# A Nanobody at the Strand and Helix of a Phage Protein

Our starting design was a nanobody of 113 residues, seated across a strand and a neighbouring helix of its target, a phage protein from bacteria. Every structure and every change in binding we will discuss came from a computational model, and none was measured.

The target sequence: MNLDKAKKRIAKQVKKGFHGYPKITLAYYGVTKDCATQVVVQFTMGEGDSSQEERFSCETEIRENELIQTTLLKIIERADANSVIEIEGVGLL

The starting nanobody: EVQLVESGGGVVQPGGSLRLSCVASRIAVSSSVMAWYRQTPGNQRDWLATILSADIISYADSVKGRFTVSRDNAKNTVYLQMNSLRPEDTALYYCRDVLNFYWGQGTLVTVSS

The two are predicted to dock like this:
């Protein structure tokens, strides 16, 4: 799987919006808003439940990292979540 | 099914070191995403580190510089080297196969004077 395919498939899931739990939330973070160097993946089983969290980092723009983006897609596809939510923008570390 | 067996926990004094091992079966650690977590009583499991590849390893801020993840593909084993241990590192340590959603049973680390 290449980067472009992974990004398109993730975006397709995100475009569906929230439609119930279980839910995956993707949040990108960086030292600046122009470059994300960390992504946090949260899995929430039900409303009000605590989340399980996975984190990935790299030294360059993580949204253009093929291994990380394909890994995110694998998590999304295997988790069998009803919703995938991406927090817009890059949060500051 | 996937099996993950952690070992190497024990009792150490503050400032000490331990190396934890996670031996995997029915998956290859070289082609999986492996992570370490820890848990104290009454709390959720806290993420510590994730290894995606030899070049992509992520650490929680609380352990960065003190803990190191590595793997030995020939032994199908992931390691957590813990240095400069503190009493607050006392916890049950878990190995996780992120892509297959499996947890090991945990290995206990106690740091006390």
């Amino acid at each position: 799987m290449n980067l472009d395919k992974a990004k398109k498939r993730i975006a397709k899931q995100v475009k569906k919006g929230f439609h119930g739990y279980p839910k995956i939330t993707l949040a990108y973070y960086g030292v600046t808003k122009d470059c994300a160097t960390q992504v946090v993946v949260q899995f929430t089983m039900g409303e009000g439940d605590s989340s399980q969290e996975e984190r990935f980092s790299c030294e360059t723009e993580i949204r253009e990292n093929e291994l990380i983006q394909t890994t995110l897609l694998k998590i999304i596809e295997r988790a069998d979540a009803n919703s995938v939510i991406e927090i817009e923008g890059v949060g500051l570390l | 099914e996937v099996q993950l067996v952690e070992s190497g926990g024990g009792v150490v004094q503050p400032g000490g070191s331990l190396r934890l091992s996670c031996v995997a079966s029915r998956i290859a650690v070289s082609s999986s995403v492996m992570a370490w977590y820890r848990q104290t009583p009454g709390n959720q499991r806290d993420w510590l580190a994730t290894i995606l590849s030899a070049d992509i390893i992520s650490y929680a801020d609380s352990v960065k510089g003190r803990f190191t993840v590595s793997r030995d593909n020939a032994k199908n084993t992931v390691y957590l080297q813990m240095n400069s241990l503190r009493p607050e590192d006392t916890a049950l340590y878990y190995c996780r196969d992120v892509l297959n959603f499996y947890w090991g049973q945990g290995t206990l680390v106690t740091v006390s004077s």

Residues are numbered sequentially along each chain, without an antibody numbering scheme.

The nanobody's framework lay along the target strand, with Tyr37, Trp47 and Trp103 meeting the stretch from target Gln52 to Arg55. Its second binding loop, CDR2, covered target Phe56 and reached Leu67, Ile68 and Thr71 on the helix. Its third loop, CDR3, spanned both surfaces: binder Arg96 formed a salt bridge with target Glu54, while binder Leu99 and Phe101 rested farther along the helix, around target Lys74 and Arg78.

Each design was made from the best one so far, which I will call the template.

## CDR2 and CDR3 across the site

The first design combined Thr50Gln and Leu52Trp in CDR2 with Phe101Met in CDR3. Thr50 and Leu52 had shared target Phe56, Leu52 also reached the helix, and Phe101 lay against target Arg78 and Ala79.

It was a far poorer predicted binder, and the model found no reliable way to seat it. The larger CDR2 side chains may have crowded target Phe56, though we cannot single out one mutation.

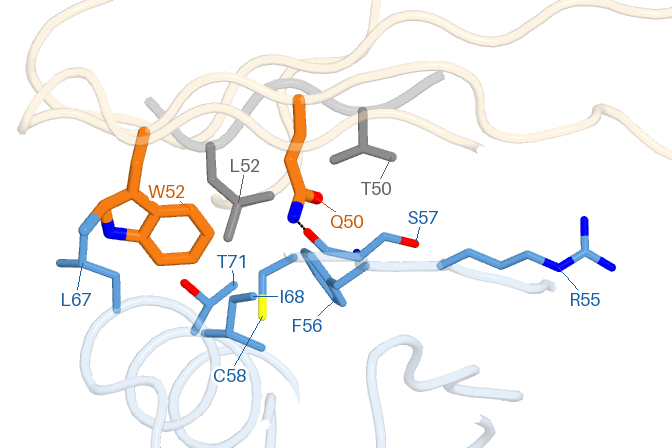
Leu52Trp and Thr50Gln near target Phe56, Leu67, Ile68 and Thr71, with old side chains gray, new ones orange and target residues blue. Throughout, dashed lines are the polar contacts of just the one model drawn; some don't hold up in repeat predictions, and the text doesn't count them.

Next came Val33Ala in CDR1 and Leu99Glu in CDR3. Val33 had only grazed target Phe56 and Thr71. Leu99 had leaned on target Lys74, with its backbone hydrogen-bonded to Arg78.

This design came out ahead in the prediction and became the template. Ala33 kept the same light touch, while Glu99 met target Thr71 and formed salt bridges with Lys74 and Arg78. An acid suits that basic patch, but the gain could also have come from having less bulk at position 33.

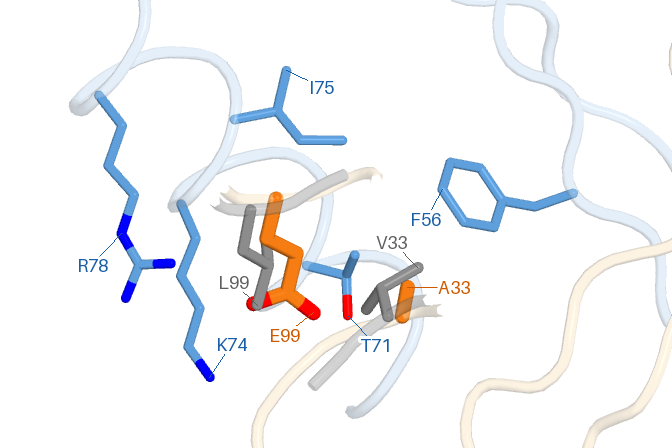
Leu99Glu and Val33Ala with target Phe56, Thr71, Lys74 and Arg78.

Now consider Arg96Asn with Glu99Gly. Both old CDR3 residues made salt bridges, Arg96 to target Glu54 and Glu99 to target Lys74 and Arg78.

The calculation strongly disfavored the pair. Asn96 had no lasting contact, Gly99 merely brushed the target, and binder Tyr37 and Thr50 lost their hydrogen bonds to the strand's backbone. Removing anchors on both strand and helix probably let the nanobody shift.

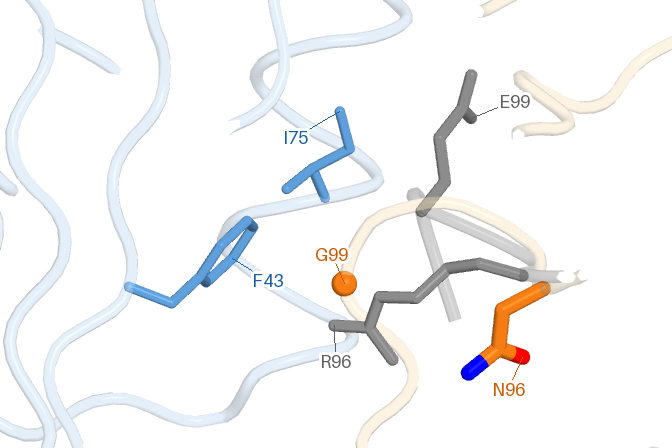
Glu99Gly and Arg96Asn near target Phe43 and Ile75, with the old binder laid onto the new pose.

Leu52Asn, Arg96Tyr and Phe101Val arrived together. Leu52 had covered target Phe56, Leu67 and Ile68; Arg96 had met target Gln52 and Glu54; and Phe101 had rested on target Ile75, Arg78 and Ala79.

The result fell far behind in the prediction, without a dependable pose. A polar group in a hydrophobic patch, a lost charge and a lost ring were all plausible costs.

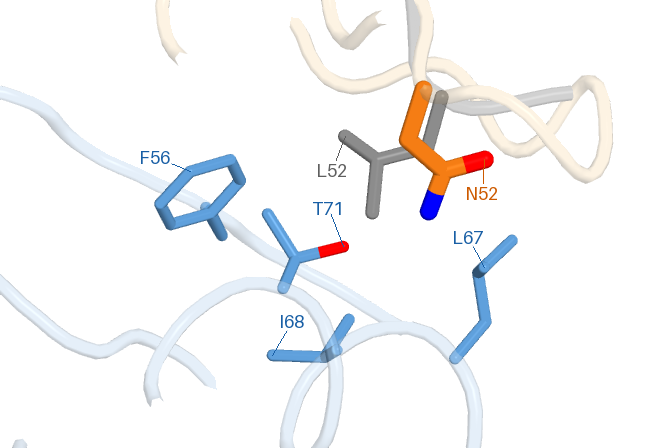
Leu52Asn, laid onto the template's pose, beside target Phe56, Leu67, Ile68 and Thr71.

What about Phe101Trp alone? This enlarged the ring lying on target Ile75, Arg78 and Ala79.

Predicted binding was about the same, so the template kept its phenylalanine. The tryptophan reached target Phe43 and donated a hydrogen bond to the backbone of Ile75, while contacts along the strand were both gained and lost. Those changes may have cancelled out.

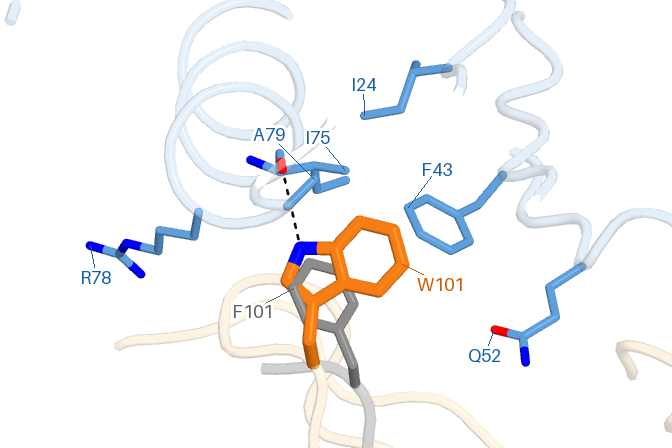
Phe101Trp among target Phe43, Ile75, Arg78 and Ala79.

## Around target Phe56 and Glu54

Another design carried Ala33Ile, Ile56Asp and Val98Ile, one in each loop. Ala33 had skimmed target Phe56 and Thr71, Ile56 had covered target Leu67 and Ile68, and Val98 had sat against target Glu54.

It was heavily disfavored by the calculation, and its placement was uncertain. Aspartate is costly to bury against hydrophobic side chains, and the new isoleucines may have lacked room.

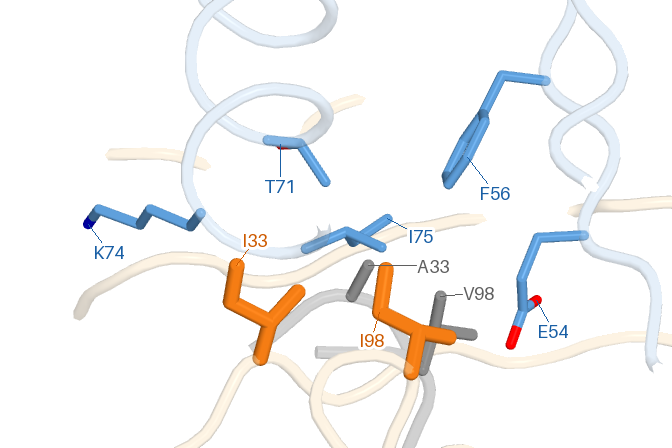
Val98Ile and Ala33Ile with target Glu54, Phe56, Thr71 and Ile75.

Then came Thr50Ile, Ile56Leu and Arg96Asn. Thr50 had touched target Phe56 and hydrogen-bonded to the backbone of Arg55. Ile56 had lain on target Leu67 and Ile68, and Arg96 had paired with target Glu54.

Here we got a much poorer predicted binder, with no trustworthy pose. I would suspect the loss of polar links to the strand, although the reshaped side chain at 56 could have contributed.

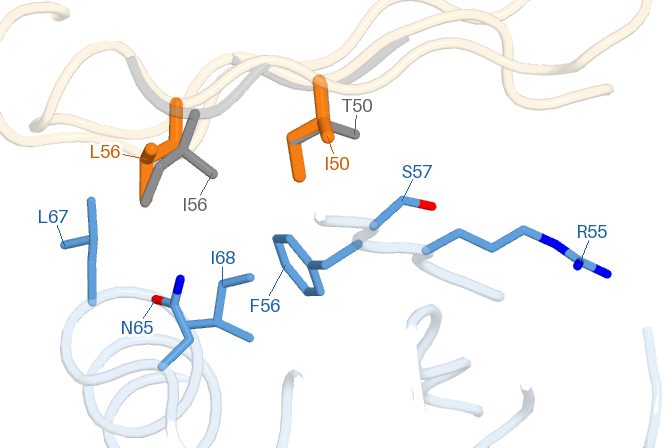
Ile56Leu and Thr50Ile, laid onto the template's pose, near target Arg55, Phe56, Leu67 and Ile68.

Ala33Pro changed only the small CDR1 residue at the edge of target Phe56 and Thr71.

It came out behind in the prediction. Proline touched those residues just as lightly, but binder Ile56 lost target Ile68, and binder Glu99 traded its salt bridge with target Lys74 for simple packing. Proline's constrained backbone may have nudged the neighbouring loops.

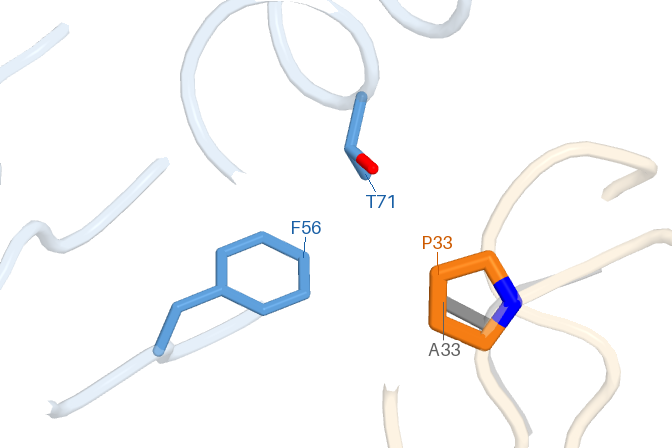
Ala33Pro beside target Phe56 and Thr71.

Ala33Ile was also paired with Val98Leu. The alanine had been in faint contact with target Phe56 and Thr71, and the valine had rested on target Glu54.

The prediction put this design far behind and could not settle on a pose. Both mutations added hydrophobic bulk, which suggests limited space at one or both positions.

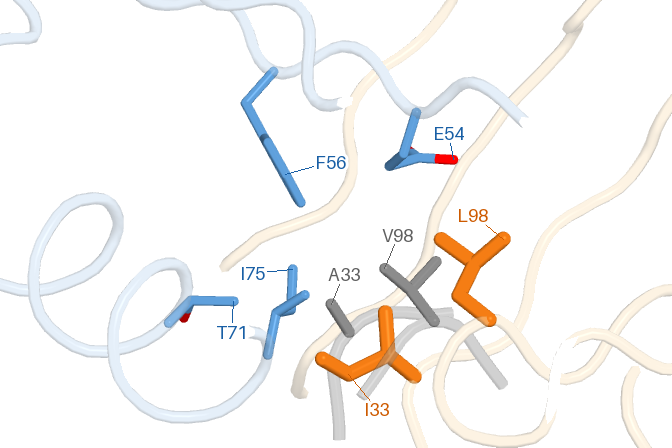
Val98Leu and Ala33Ile near target Glu54, Phe56, Thr71 and Ile75.

Within CDR2, one design brought together Leu52Ile, Ile56Val and Ser58Val. Leu52 and Ile56 had shared target Leu67 and Ile68. Leu52 and Ser58 both touched target Phe56, and the serine hydrogen-bonded to the backbone of target Ser57.

This was a far poorer predicted binder, which the model could not place with confidence. Valine has no hydroxyl to offer the strand, and the changes in branching and length may have spoiled the hydrophobic fit.

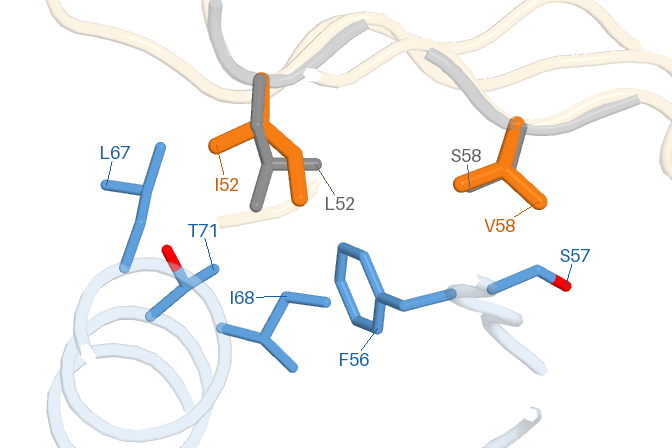
Leu52Ile and Ser58Val, laid onto the template's pose, with target Phe56, Ser57, Leu67 and Ile68.

Back in CDR3, Val98Ser put a small polar side chain where valine had pressed against target Glu54.

The calculation favored it, and it became the template. Ser98 hydrogen-bonded to target Glu54, and the framework gained contacts with target Ser50, Gln52 and Glu54, although CDR2 let go of target Ile68. Here we can credit a single mutation: a hydroxyl probably suited the carboxylate better than valine's methyl groups did.

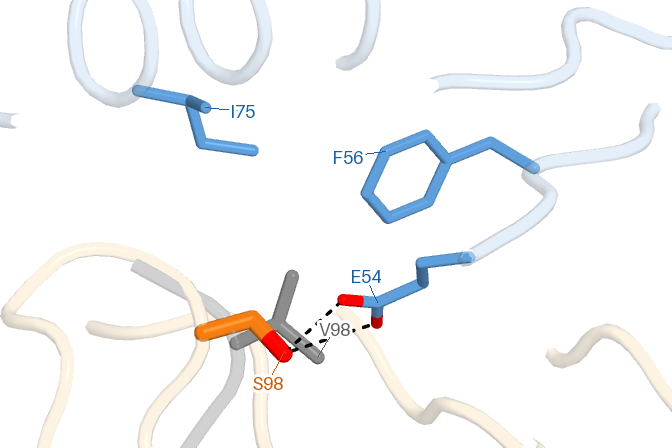
Val98Ser with target Glu54, Phe56 and Ile75.

## The helix face and the strand edge

The next design combined Ala54Pro and Asp55Ser in CDR2 with Phe101Trp. Ala54 had just reached target Leu67, Asp55 had no consistent contact, and Phe101 by now lay against target Phe43, Ile75, Arg78 and Ala79.

It was a better predicted binder, and all three mutations entered the template. Trp101 again hydrogen-bonded to the backbone of target Ile75. Pro54 and Ser55 made no steady contact, but binder Leu52 and Ile56 regained target Ile68, while binder Glu99 lost its salt bridge to target Arg78. Since tryptophan alone had made little difference on an earlier template, a reshaped CDR2 may have helped, but the credit belongs to the set.

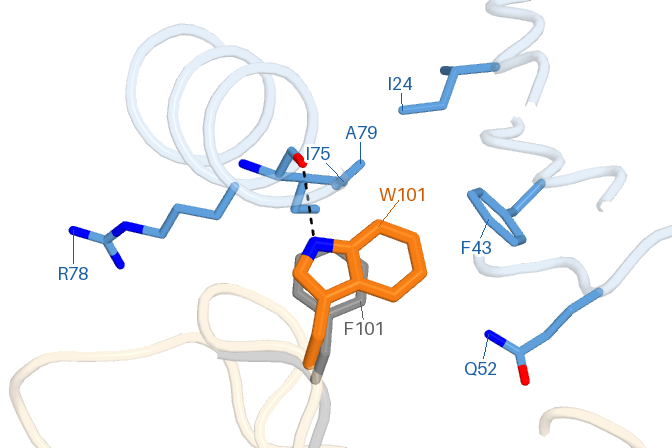
Phe101Trp beside target Ile24, Phe43, Ile75, Arg78 and Ala79.

Ser58Glu and Arg96Ser altered both ends of the contact with the strand. Ser58 had bonded to the backbone of target Ser57, and Arg96 had held target Glu54.

This pair landed far behind in the prediction, with no convincing pose. Adding an acid and removing a base probably suited this glutamate-rich strand poorly, besides giving up established polar contacts.

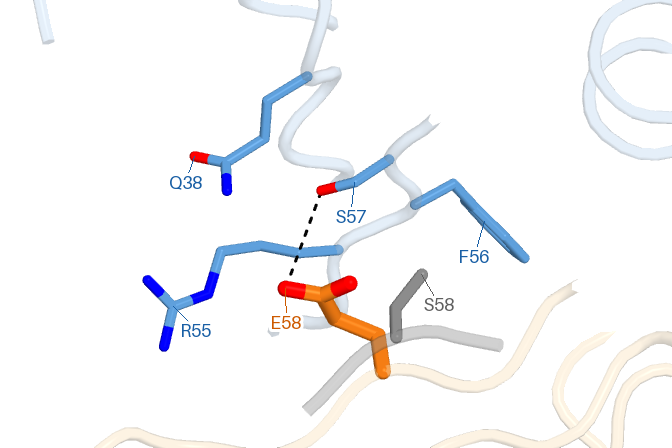
Ser58Glu near target Gln38, Arg55, Phe56 and Ser57.

On the helix side, Ile56Met came with Asn100Tyr. Ile56 had sat on target Leu67 and Ile68, and Asn100, in CDR3, had hydrogen-bonded to target Arg78.

The design was strongly disfavored by the calculation. Yet both new residues kept those contacts, and Tyr100 added packing against target Arg78. Binder Leu52 and Glu99 loosened their hold on target Thr71, but the contacts do not readily explain so large a drop.

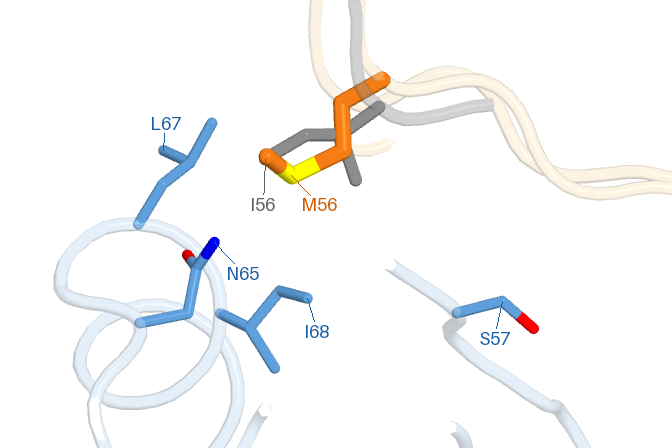
Ile56Met with target Ser57, Asn65, Leu67 and Ile68.

Glu99Ser and Asn100Arg changed adjacent CDR3 residues. Glu99 had a hydrogen bond to target Thr71 and a salt bridge to Lys74, while Asn100 bonded to target Arg78.

Together they gave a poorer predicted binder. Ser99 still touched the helix and hydrogen-bonded to target Arg78, but Arg100 brought its positive charge close to that same residue. Binder Arg96 also lost its salt bridge, and Trp101 its hydrogen bond. Repulsion may have displaced the loop.

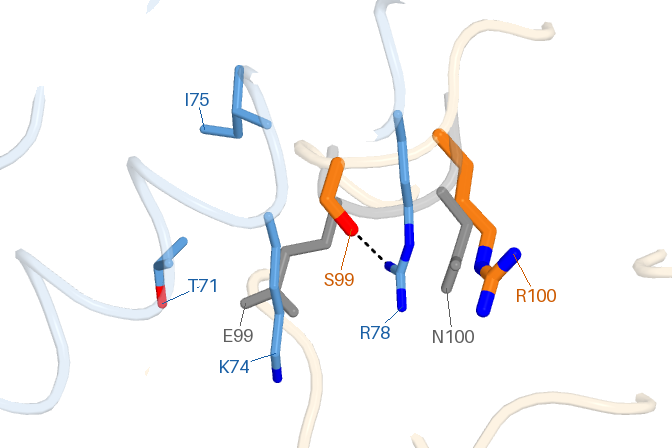
Glu99Ser and Asn100Arg facing target Thr71, Lys74, Ile75 and Arg78.

Take Ile56Val with Ser58Lys. The isoleucine had covered target Leu67 and Ile68, and the serine had bonded to the backbone of target Ser57.

They came out far behind in the prediction, leaving the pose unresolved. Lysine was probably too long to replace serine's close hydrogen bond, and valine may have covered less of the helix.

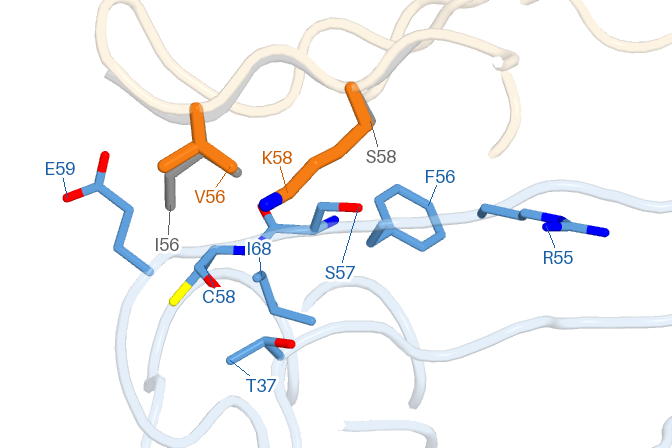
Ser58Lys and Ile56Val, laid onto the template's pose, near target Arg55, Phe56, Ser57 and Ile68.

Glu99Ile, on its own, exchanged the acid bonded to target Thr71 and Lys74 for a hydrophobic side chain.

The prediction was essentially a tie, and Glu99 stayed. Ile99 lay against target Thr71, Lys74 and Arg78. Lysine and arginine have long hydrocarbon stems, so packing apparently could stand in for charge pairing. That should make us cautious about crediting the earlier Val33Ala and Leu99Glu gain to salt bridges.

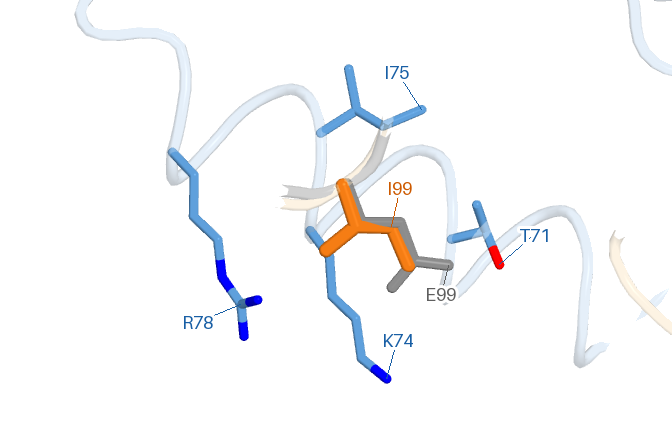
Glu99Ile alongside target Thr71, Lys74, Ile75 and Arg78.

Ala33Leu, Ser53Asn and Ser58Pro followed. Ala33 now rested on target Phe56, Ser53 in CDR2 grazed target Leu67, and Ser58 retained its bond to target Ser57.

The calculation disfavored this design by a wide margin and offered no secure placement. Leucine may have overfilled position 33, while proline removed both the hydroxyl and the backbone NH at 58, probably breaking the link to the strand.

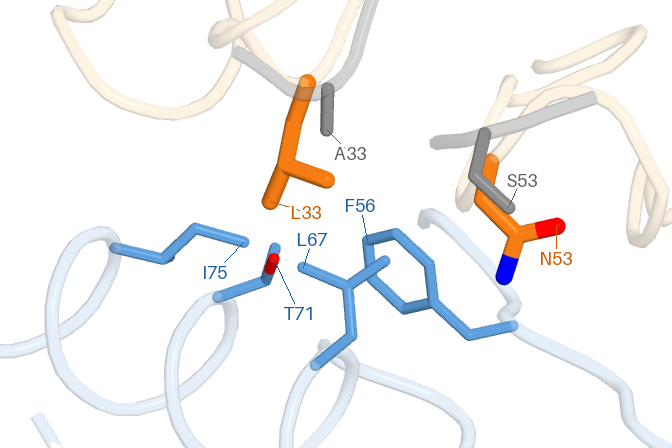
Ala33Leu and Ser53Asn, laid onto the template's pose, with target Phe56, Leu67, Thr71 and Ile75.

Leu52Phe put an aromatic ring where leucine had met target Leu67, Ile68 and Thr71.

It was a much poorer predicted binder. Phe52 kept those partners and added target Phe56, but bonds along the strand rearranged: binder Tyr37 lost its hydrogen bond to the backbone of target Glu53, and binder Gln44 its bond to target Ser50. The ring may have fitted only by tilting the nanobody.

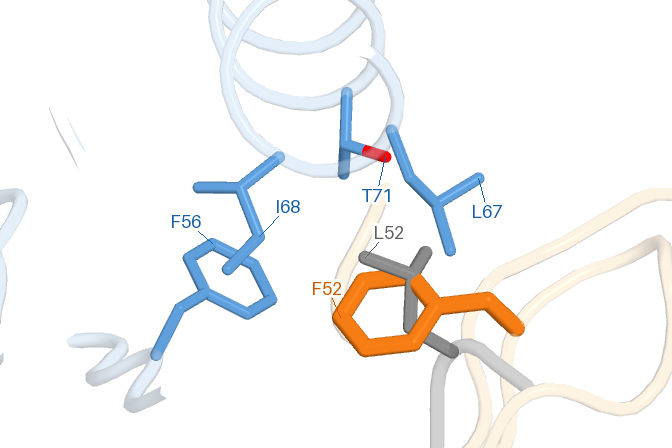
Leu52Phe against target Phe56, Leu67, Ile68 and Thr71.

## The whole interface

The best design carried Val33Ala, Ala54Pro, Asp55Ser, Val98Ser, Leu99Glu and Phe101Trp. It was a far better predicted binder than the starting nanobody, and its interface was modelled with confidence.

Its sequence: EVQLVESGGGVVQPGGSLRLSCVASRIAVSSSAMAWYRQTPGNQRDWLATILSPSIISYADSVKGRFTVSRDNAKNTVYLQMNSLRPEDTALYYCRDSENWYWGQGTLVTVSS

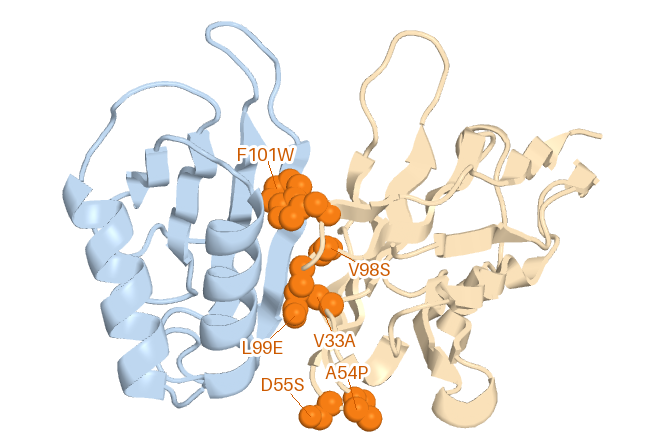
The final complex, with the target pale blue, the binder pale orange and side chains that differ from the start as orange spheres.

So what did this target want from a binder? Along the strand, the predictions favored polar partners: binder Arg96, Ser98 and Thr50 around target Glu54, with binder Tyr37, Gln44 and Ser58 bonding to the target backbone. Serine at 98 had the clearest support, since positions 50, 58 and 96 changed only alongside others and the framework was never varied.

Around target Phe56, Leu67 and Ile68, they favored a close hydrophobic fit, with a small alanine at binder position 33, leucine at 52 and isoleucine at 56. Farther along the helix, they accepted either glutamate or isoleucine at binder position 99, and the leading designs kept a neutral asparagine at 100 and an aromatic ring at 101.

The predictions argued against proline at 33 and extra bulk at 52. With less certainty, because the mutations came in groups, they also argued against larger side chains at 33 and 98, replacing Ile56, Ser58 or Arg96, and placing a positive charge beside target Arg78. Overall, they favored side chains that suited their own patch while letting the nanobody stay seated on both strand and helix.